Mutating a minibinder against a Clan AA aspartic protease

The target is a Clan AA aspartic protease from the TACK group.

Target sequence: MGHVEVEVGVGDLEGGKIMRTKALVDTGATLTIIPEDLANKLGLKRVGEKVKVVTASGFEELELSHALIEIGSKRRITPVLISNKIDRVIIGVVTLEAMQLRVNPVTEKLEEFTALFY

Starting binder sequence: MEDFLEAIRLVKKGDDEEADRAFKKYWKSTFEATVKKFGVKDPDEAKQDFIGAYLVVKFLVKHNGLFKSEEEAFRYYEELLRANLRILARQ

Backbone model:
């Protein structure tokens, strides 16, 4: 997969603090990952659970939280993980699917898709 | 609630189309009352919140094993949905 970047808003569950940043889209990541510094600035609540993720060096346990994610005109609160080992937001497939977005493999850009079951 | 629990059982079995049909029954039976309860003014956005929360839970059930029971998945769905609807209702 090529390099896919997108500008996103990241906010707390109250929608009162939204910070804009560039994020990397990584369809190999299940959950979106937020840098710890950004999570702290937003006051994201850690729910007391950790999720094991696979990295190049093995497994890590990252703290589970939730954040408001804005991409273009779409917004959704989704589960996120908090990491002190990254300096950019990494958008995972759970957030993309919840927002009905996908990576177009030819253009390497995000595009909408129509939900079919309602 | 029972249609949602059935949807989750079907997701665990890999019966995605049947799971989505069960969720659709749940969604249609609860949508109007929920929209009225939260005072949401944009029903199209509320529909997206219902579907989005389901897609989150469906993905987590299929790929992550986060929930110990269907009831736990339903409680998570409700909390996620309410959080989204509360933001929507403020707008």
């Amino acid at each position: 997969m090529g390099h896919v970047e997108v500008e996103v808003g990241v906010g707390d569950l109250e929608g009162g603090k939204i910070m804009r940043t560039k994020a990397l889209v990584d369809t190999g990541a299940t959950l979106t990952i937020i840098p710890e510094d950004l999570a702290n600035k937003l006051g994201l609540k850690r729910v007391g659970e950790k999720v094991k993720v696979v990295t190049a060096s093995g497994f890590e346990e990252l703290e589970l939280s939730h954040a408001l994610i804005e991409i273009g005109s779409k917004r959704r609160i989704t589960p996120v993980l908090i990491s002190n080992k990254i300096d950019r937001v990494i958008i995972g497939v759970v957030t993309l699917e919840a927002m009905q977005l996908r990576v177009n493999p030819v253009t390497e850009k995000l595009e909408e898709f129509t939900a079919l079951f309602y | 609630m029972e249609d949602f629990l059935e949807a989750i059982r079907l997701v665990k079995k890999g019966d995605d189309e049947e799971a989505d049909r069960a969720f659709k029954k749940y969604w249609k039976s609860t949508f109007e009352a929920t929209v009225k309860k939260f005072g949401v003014k944009d029903p199209d956005e509320a529909k997206q919140d219902f579907i989005g929360a389901y897609l989150v839970v469906k993905f987590l059930v299929k790929h992550n094993g986060l929930f110990k029971s269907e009831e736990e998945a339903f409680r998570y769905y409700e909390e996620l949905l309410r959080a989204n609807l509360r933001i929507l209702a403020r707008q």

All structures and effects described here are computed predictions, and none has been confirmed by experiment.

The first step applies Q48->K/G52->E to the starting binder and is predicted to be severely damaging. K48 keeps the glutamine's hydrogen bond to target Q100. The glycine at 52 only grazes the target, whereas glutamate puts a charged side chain against the target's nonpolar V94 and A98. The binder shifts, and its R90 loses its hold on target E14. A poor fit at 52 is the likely cause, and the starting design remains the current lead.

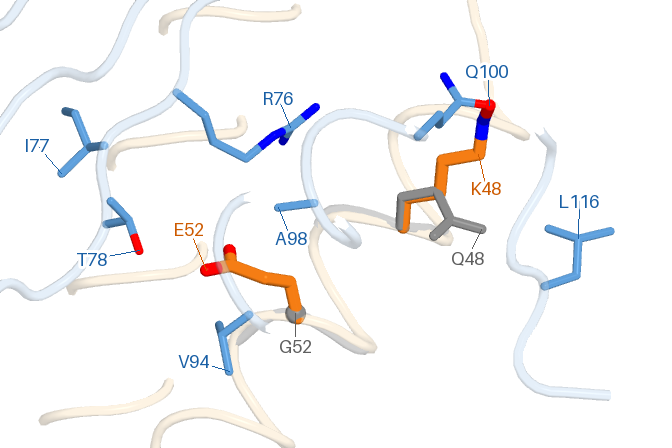
Q48->K/G52->E near target V94, A98 and Q100, with the old binder overlaid on the new pose, old side chains in gray, new ones in orange and target residues in blue. The close-ups each come from a single predicted structure, whose polar contacts are dashed; only those that persist from model to model count as bonds in the text.

Next, D49->N/L55->F is predicted to strengthen binding. Binder D49 forms salt bridges with target R75 and R76, while the neutral asparagine simply rests against R76. At 55, an aromatic ring takes over leucine's contact with target E97, and binder Q48 gains hydrogen bonds to target K74 and, through its backbone, Q100. A better local fit may outweigh the lost charge pairing, though neither mutation can be credited alone. Both are carried forward in the current lead.

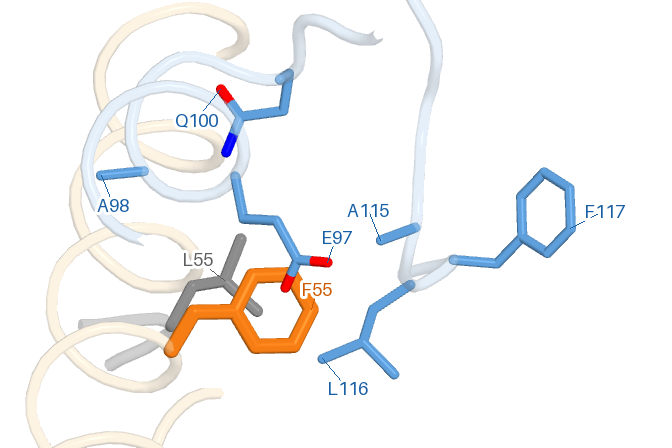
L55->F beside target E97, A115 and F117.

For K24->R/Y76->E, the predicted effect is negative, so the pair is dropped. R24 adds contact with target F117 and a hydrogen bond to the backbone of target Y118. E76 still hydrogen-bonds to target H66, but lacks the ring that tyrosine lays against that histidine. Since position 24 gains contacts, the missing ring is the more plausible cost.

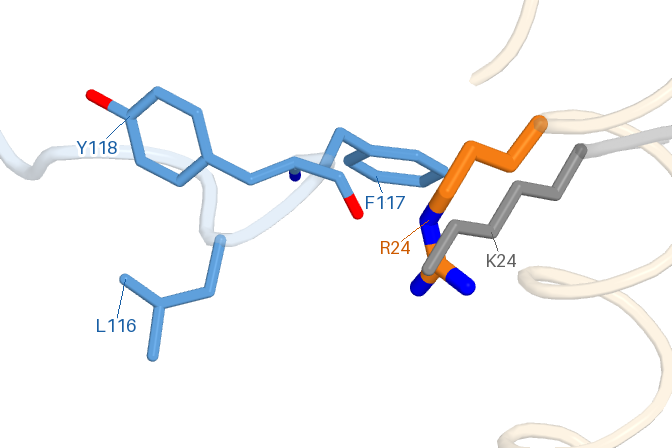
K24->R alongside target L116, F117 and Y118.

F23->W/G52->L is expected to reduce affinity and is not kept. Tryptophan reaches target F117, where F23 has no stable contact in the current lead. Leucine lodges against target R76, T78 and A98, while binder Q48 loses its hydrogen bonds to target K74, R76 and Q100. Bulk at 52 may prop the binder's third helix away from the surface.

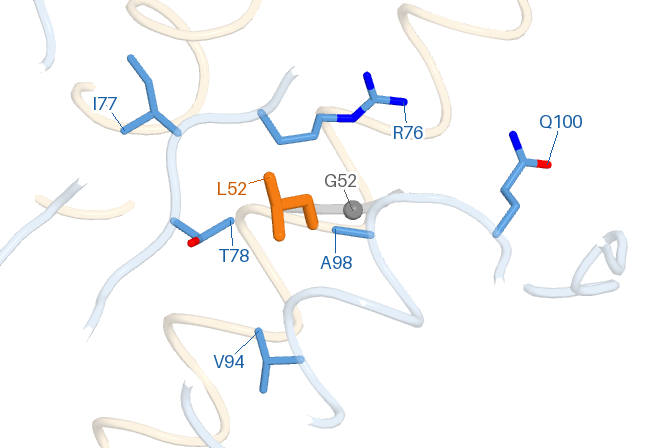
G52->L among target R76, T78 and A98.

The step N49->Y/F59->K is predicted to be tolerated, with no real gain, so the current lead stands. Y49 adds hydrogen bonds to target R76 and the backbone of target R75. K59 still touches target V94 and turns phenylalanine's contact with target E97 into a salt bridge. Binder Q48 loses its hydrogen bonds, which may cancel these additions.

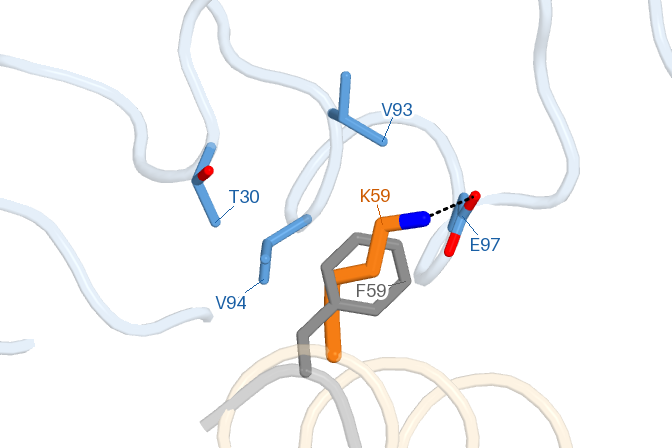
F59->K facing target V93, V94 and E97.

With K24->R/E45->Q, predicted binding is essentially unchanged, and neither mutation is adopted. R24 touches target F117 as well as Y118, while Q45 gives up glutamate's salt bridge to target R76. Either the effects offset each other or both are small. Arginine being acceptable here points further toward Y76->E as the problem in the earlier pairing.

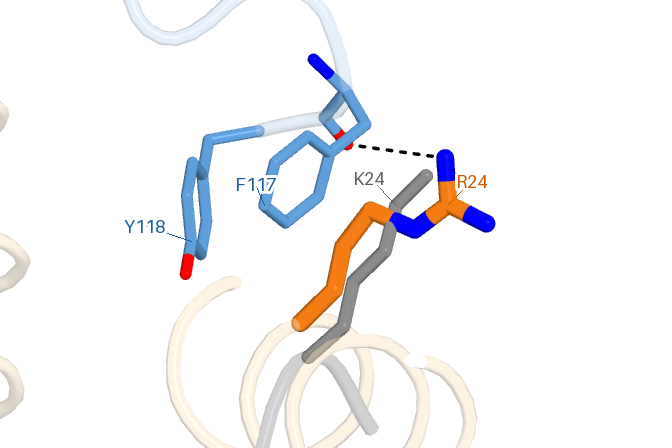
K24->R next to target F117 and Y118.

N49->D/Y76->F is predicted to weaken binding sharply and is discarded. Restoring aspartate recovers a salt bridge to target R76, but binder Q48 loses its hydrogen bonds. F76 lies against target H66 and P79 without the hydroxyl that lets tyrosine hydrogen-bond to H66, and binder E72 ends up near the like-charged target E49. Tyrosine may need both its ring and its hydroxyl, although the reversal at 49 could share the blame.

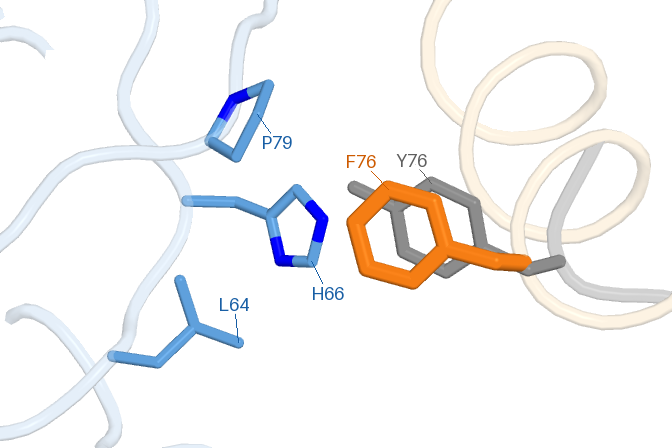
Y76->F with target L64, H66 and P79.

The predicted effect of K24->W/G52->V is strongly negative, leaving the current lead in place. Lysine rests on target Y118, whereas the bulkier tryptophan hardly reaches it. Valine presses against target A98, the binder moves, and its Q48 hydrogen bonds disappear. This again suggests too little room for a side chain at 52, with the weaker contact at 24 possibly adding to the cost.

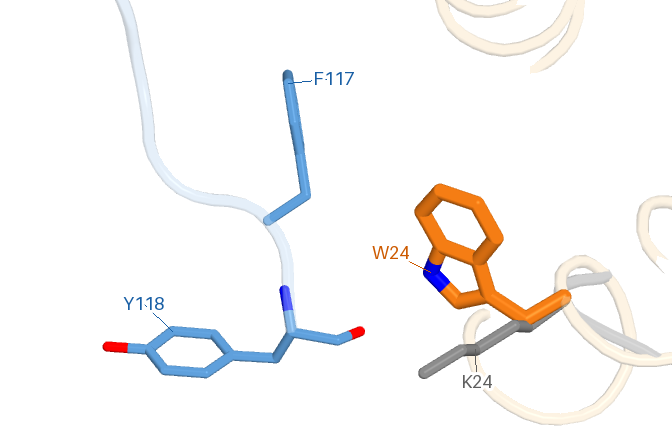
K24->W near target F117 and Y118, with the old binder overlaid on the new pose.

Q48->E/F59->M is expected to leave affinity about where it is, and is not carried forward. E48 replaces glutamine's hydrogen bonds to target K74 and R76 with salt bridges, but gives up target Q100. Methionine keeps contact with target V94 and trades target E97 for V93. Both look like even exchanges: an acid suits the basic pair, and a flexible nonpolar chain suits the valines.

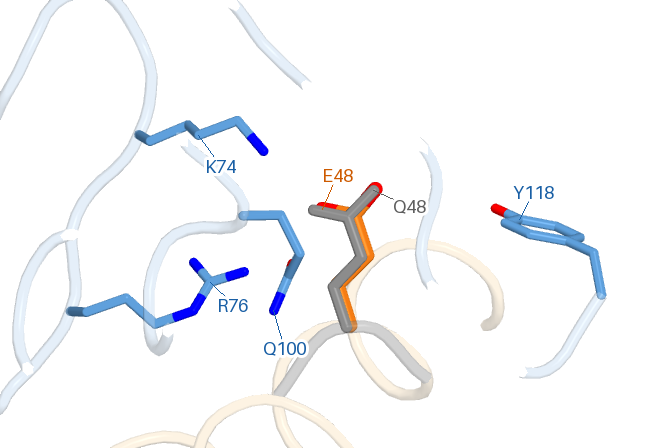
Q48->E facing target K74, R76 and Q100.

I51->V/R90->P is predicted to be damaging and is set aside. Binder position 51 makes only glancing contact with either side chain. Binder R90, however, forms a salt bridge with target E14 and a hydrogen bond to its backbone, and proline supplies neither. That loss is the likelier explanation, and proline could also disturb the end of the helix.

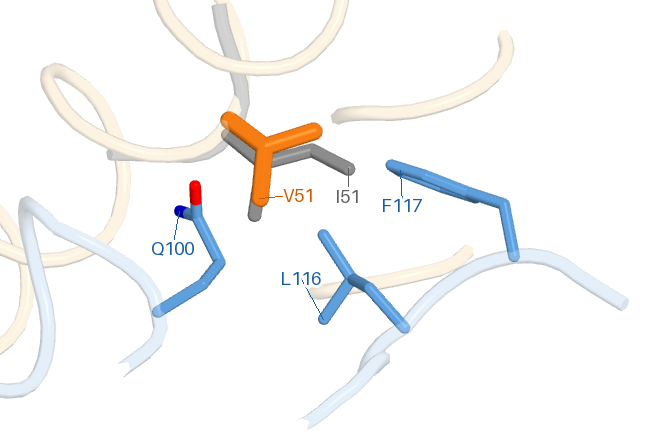
I51->V near target Q100, L116 and F117.

The mutations Q48->N/N84->Q are expected to reduce affinity, so the current lead is retained. The shorter N48 holds on to target Q100 but no longer bonds to target K74 or R76. The longer Q84 keeps the hydrogen bond to the backbone of target I77 and adds one to that of R75, yet now leans on target R76 instead of I77. An extra hydrogen bond does not guarantee a better fit.

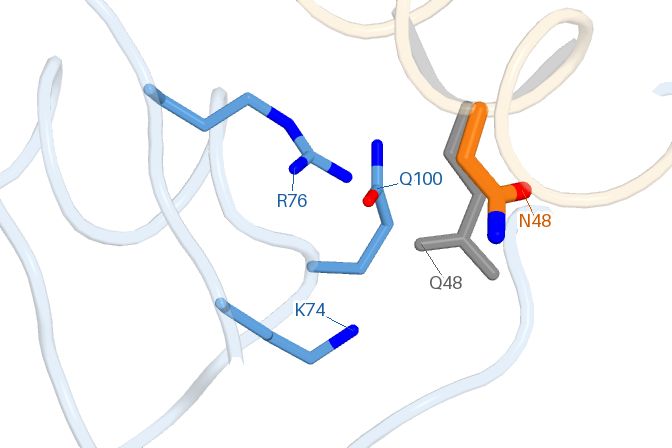
Q48->N beside target K74, R76 and Q100.

W27->L/Q48->N is predicted to be tolerated, without displacing the current lead. Neither tryptophan nor leucine at 27 touches the target consistently, and N48 again keeps only target Q100. The comparison with the previous step is useful: the bonds from binder Q48 to target K74 and R76 appear dispensable, making N84->Q the likelier liability there.

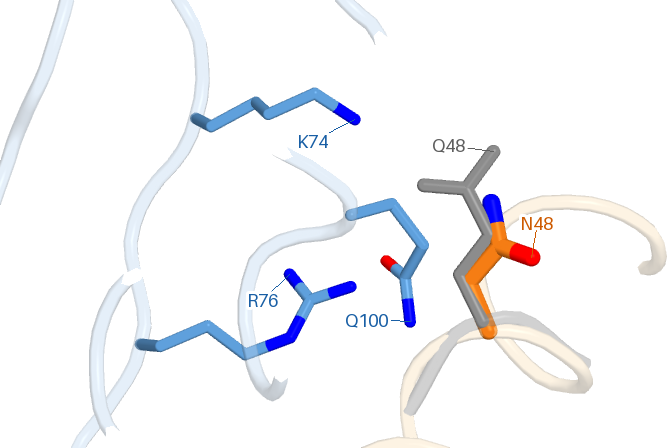
Q48->N with target Q100, K74 and R76 around it.

V56->Y/Y76->V is predicted to weaken binding greatly and is rejected. Binder V56 sits against target P79 and V94, and the much larger tyrosine extends to A98 as well. At 76, valine loses the hydrogen bond and nearly all contact with target H66. The binder shifts, bringing its E72 near target E49. Crowding at one site and a gap at the other probably both contribute.

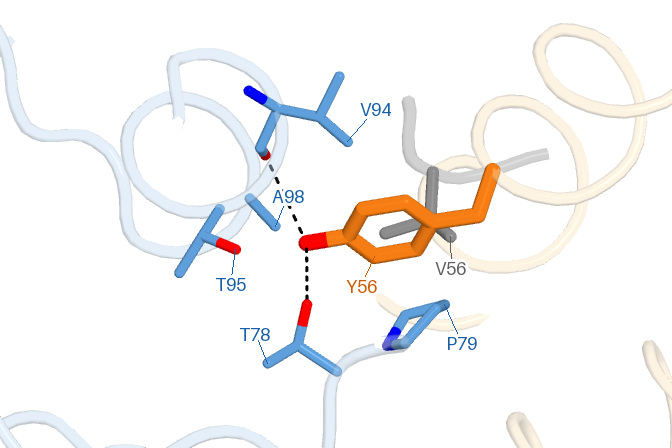
V56->Y among target P79, V94 and A98.

For K47->R/N84->Q, the predicted effect is negative, and the current lead stays. Binder K47 only skims target F117 and Y118, and arginine finds no lasting partner. Q84 again bonds to the target backbone at R75 and I77 while moving its side-chain contact from I77 to R76. Seeing this outcome with different partner mutations suggests that asparagine's shorter reach suits the strand better.

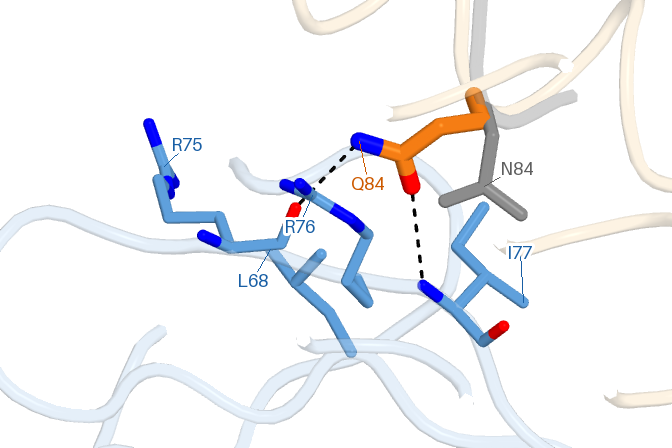
N84->Q alongside target R75, R76 and I77.

N49->Y/V56->L is predicted to be damaging and goes no further. Y49 adds a hydrogen bond to the backbone of target R75. Leucine retains valine's contacts with target P79 and V94 and adds T78 and A98, while binder Q48 loses its bonds to target K74 and R76. Because Y49 is tolerated in another pairing, the extra bulk at 56 is the main suspect.

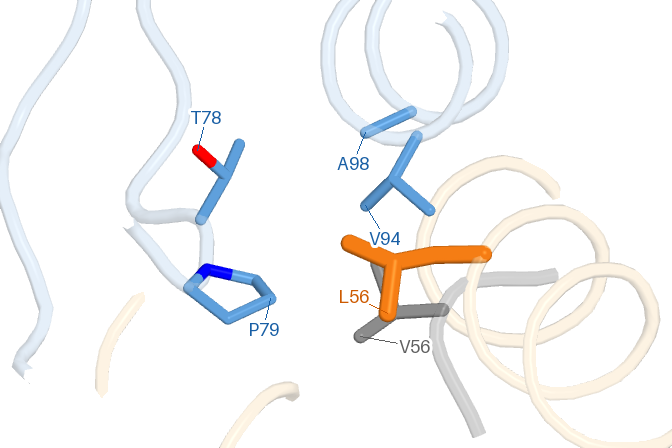
V56->L against target T78, P79, V94 and A98.

K47->V/G52->L is expected to reduce affinity and is not adopted. Valine loses the faint contact that K47 has with the target's tail. L52 again meets target R76 and A98, while binder N49 loses R76 and binder Q48 loses hydrogen bonds to target K74 and Q100. Filling the space beside the glycine seems to unsettle its neighbors.

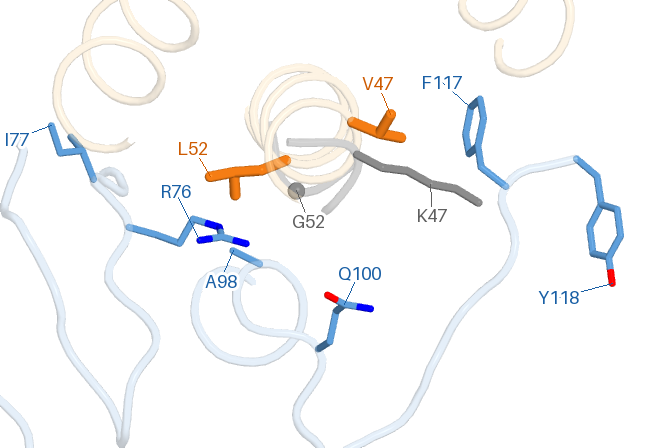
K47->V/G52->L with target R76, A98, F117 and Y118.

F59->L/N64->L is predicted to be advantageous, and this design becomes the current lead. L59 keeps phenylalanine's contacts with target V94 and E97 and adds V93. Binder N64 scarcely reaches target L31 and V51, whereas leucine settles against both, matching a nonpolar side chain to a nonpolar patch. Binder I51, F55 and V56 also gain contact with target A115, F113 and A98, respectively. Broader hydrophobic contact probably explains the gain, though the two mutations are not tested separately.

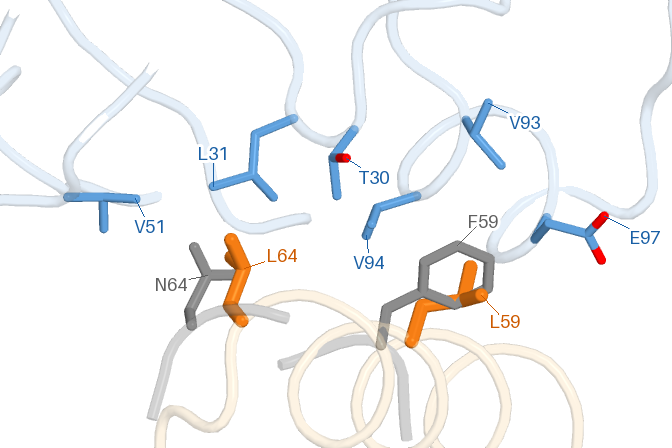
F59->L/N64->L facing target L31, V51, V93, V94 and E97.

The best design overall carries D49->N/L55->F/F59->L/N64->L. It is predicted to bind far better than the starting design, and its interface is modelled with confidence.

Final binder sequence: MEDFLEAIRLVKKGDDEEADRAFKKYWKSTFEATVKKFGVKDPDEAKQNFIGAYFVVKLLVKHLGLFKSEEEAFRYYEELLRANLRILARQ

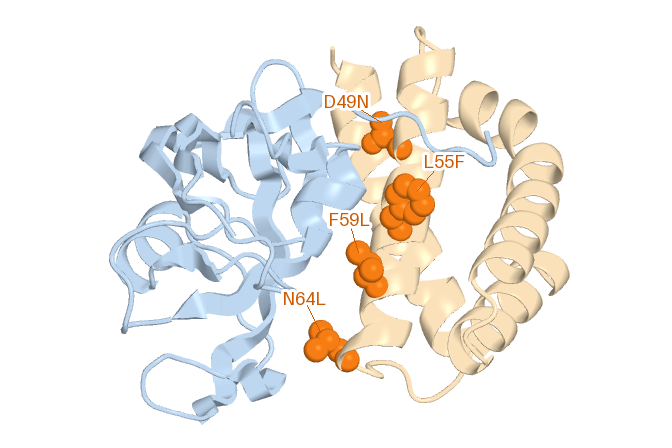
The whole final complex, with the target in pale blue, the binder in pale orange and the side chains that differ from the start as orange spheres.

For this target, the predictions favor a close-fitting, largely nonpolar face on the binder's third helix. F55 lies against target E97, F113, A115 and F117, the compact V56 against target P79, V94 and A98, L59 against target V93, V94 and E97, and L64 against target L31 and V51. Binder D20, F23, K24, I51 and Y54 also gather around target F117. Near the target's basic K74 to R76 stretch, neutral polar Q48 and N49 serve well, and salt bridges bring no evident advantage. Positions 48 and 59 both accept some variety.

On the binder's fourth helix, the predictions favor specific polar partners: tyrosine at 76, offering both ring and hydroxyl to target H66, asparagine at 84 for the backbone of target I77, and arginine at 90 for target E14. Between them, binder L80 and I87 cover target I77.

Because every step changes two residues, the cautions are inferences. The predictions argue most consistently against replacing the binder's glycine at 52 or tyrosine at 76. They also disfavor enlarging V56, lengthening N84 and, on thinner evidence, putting proline in place of R90.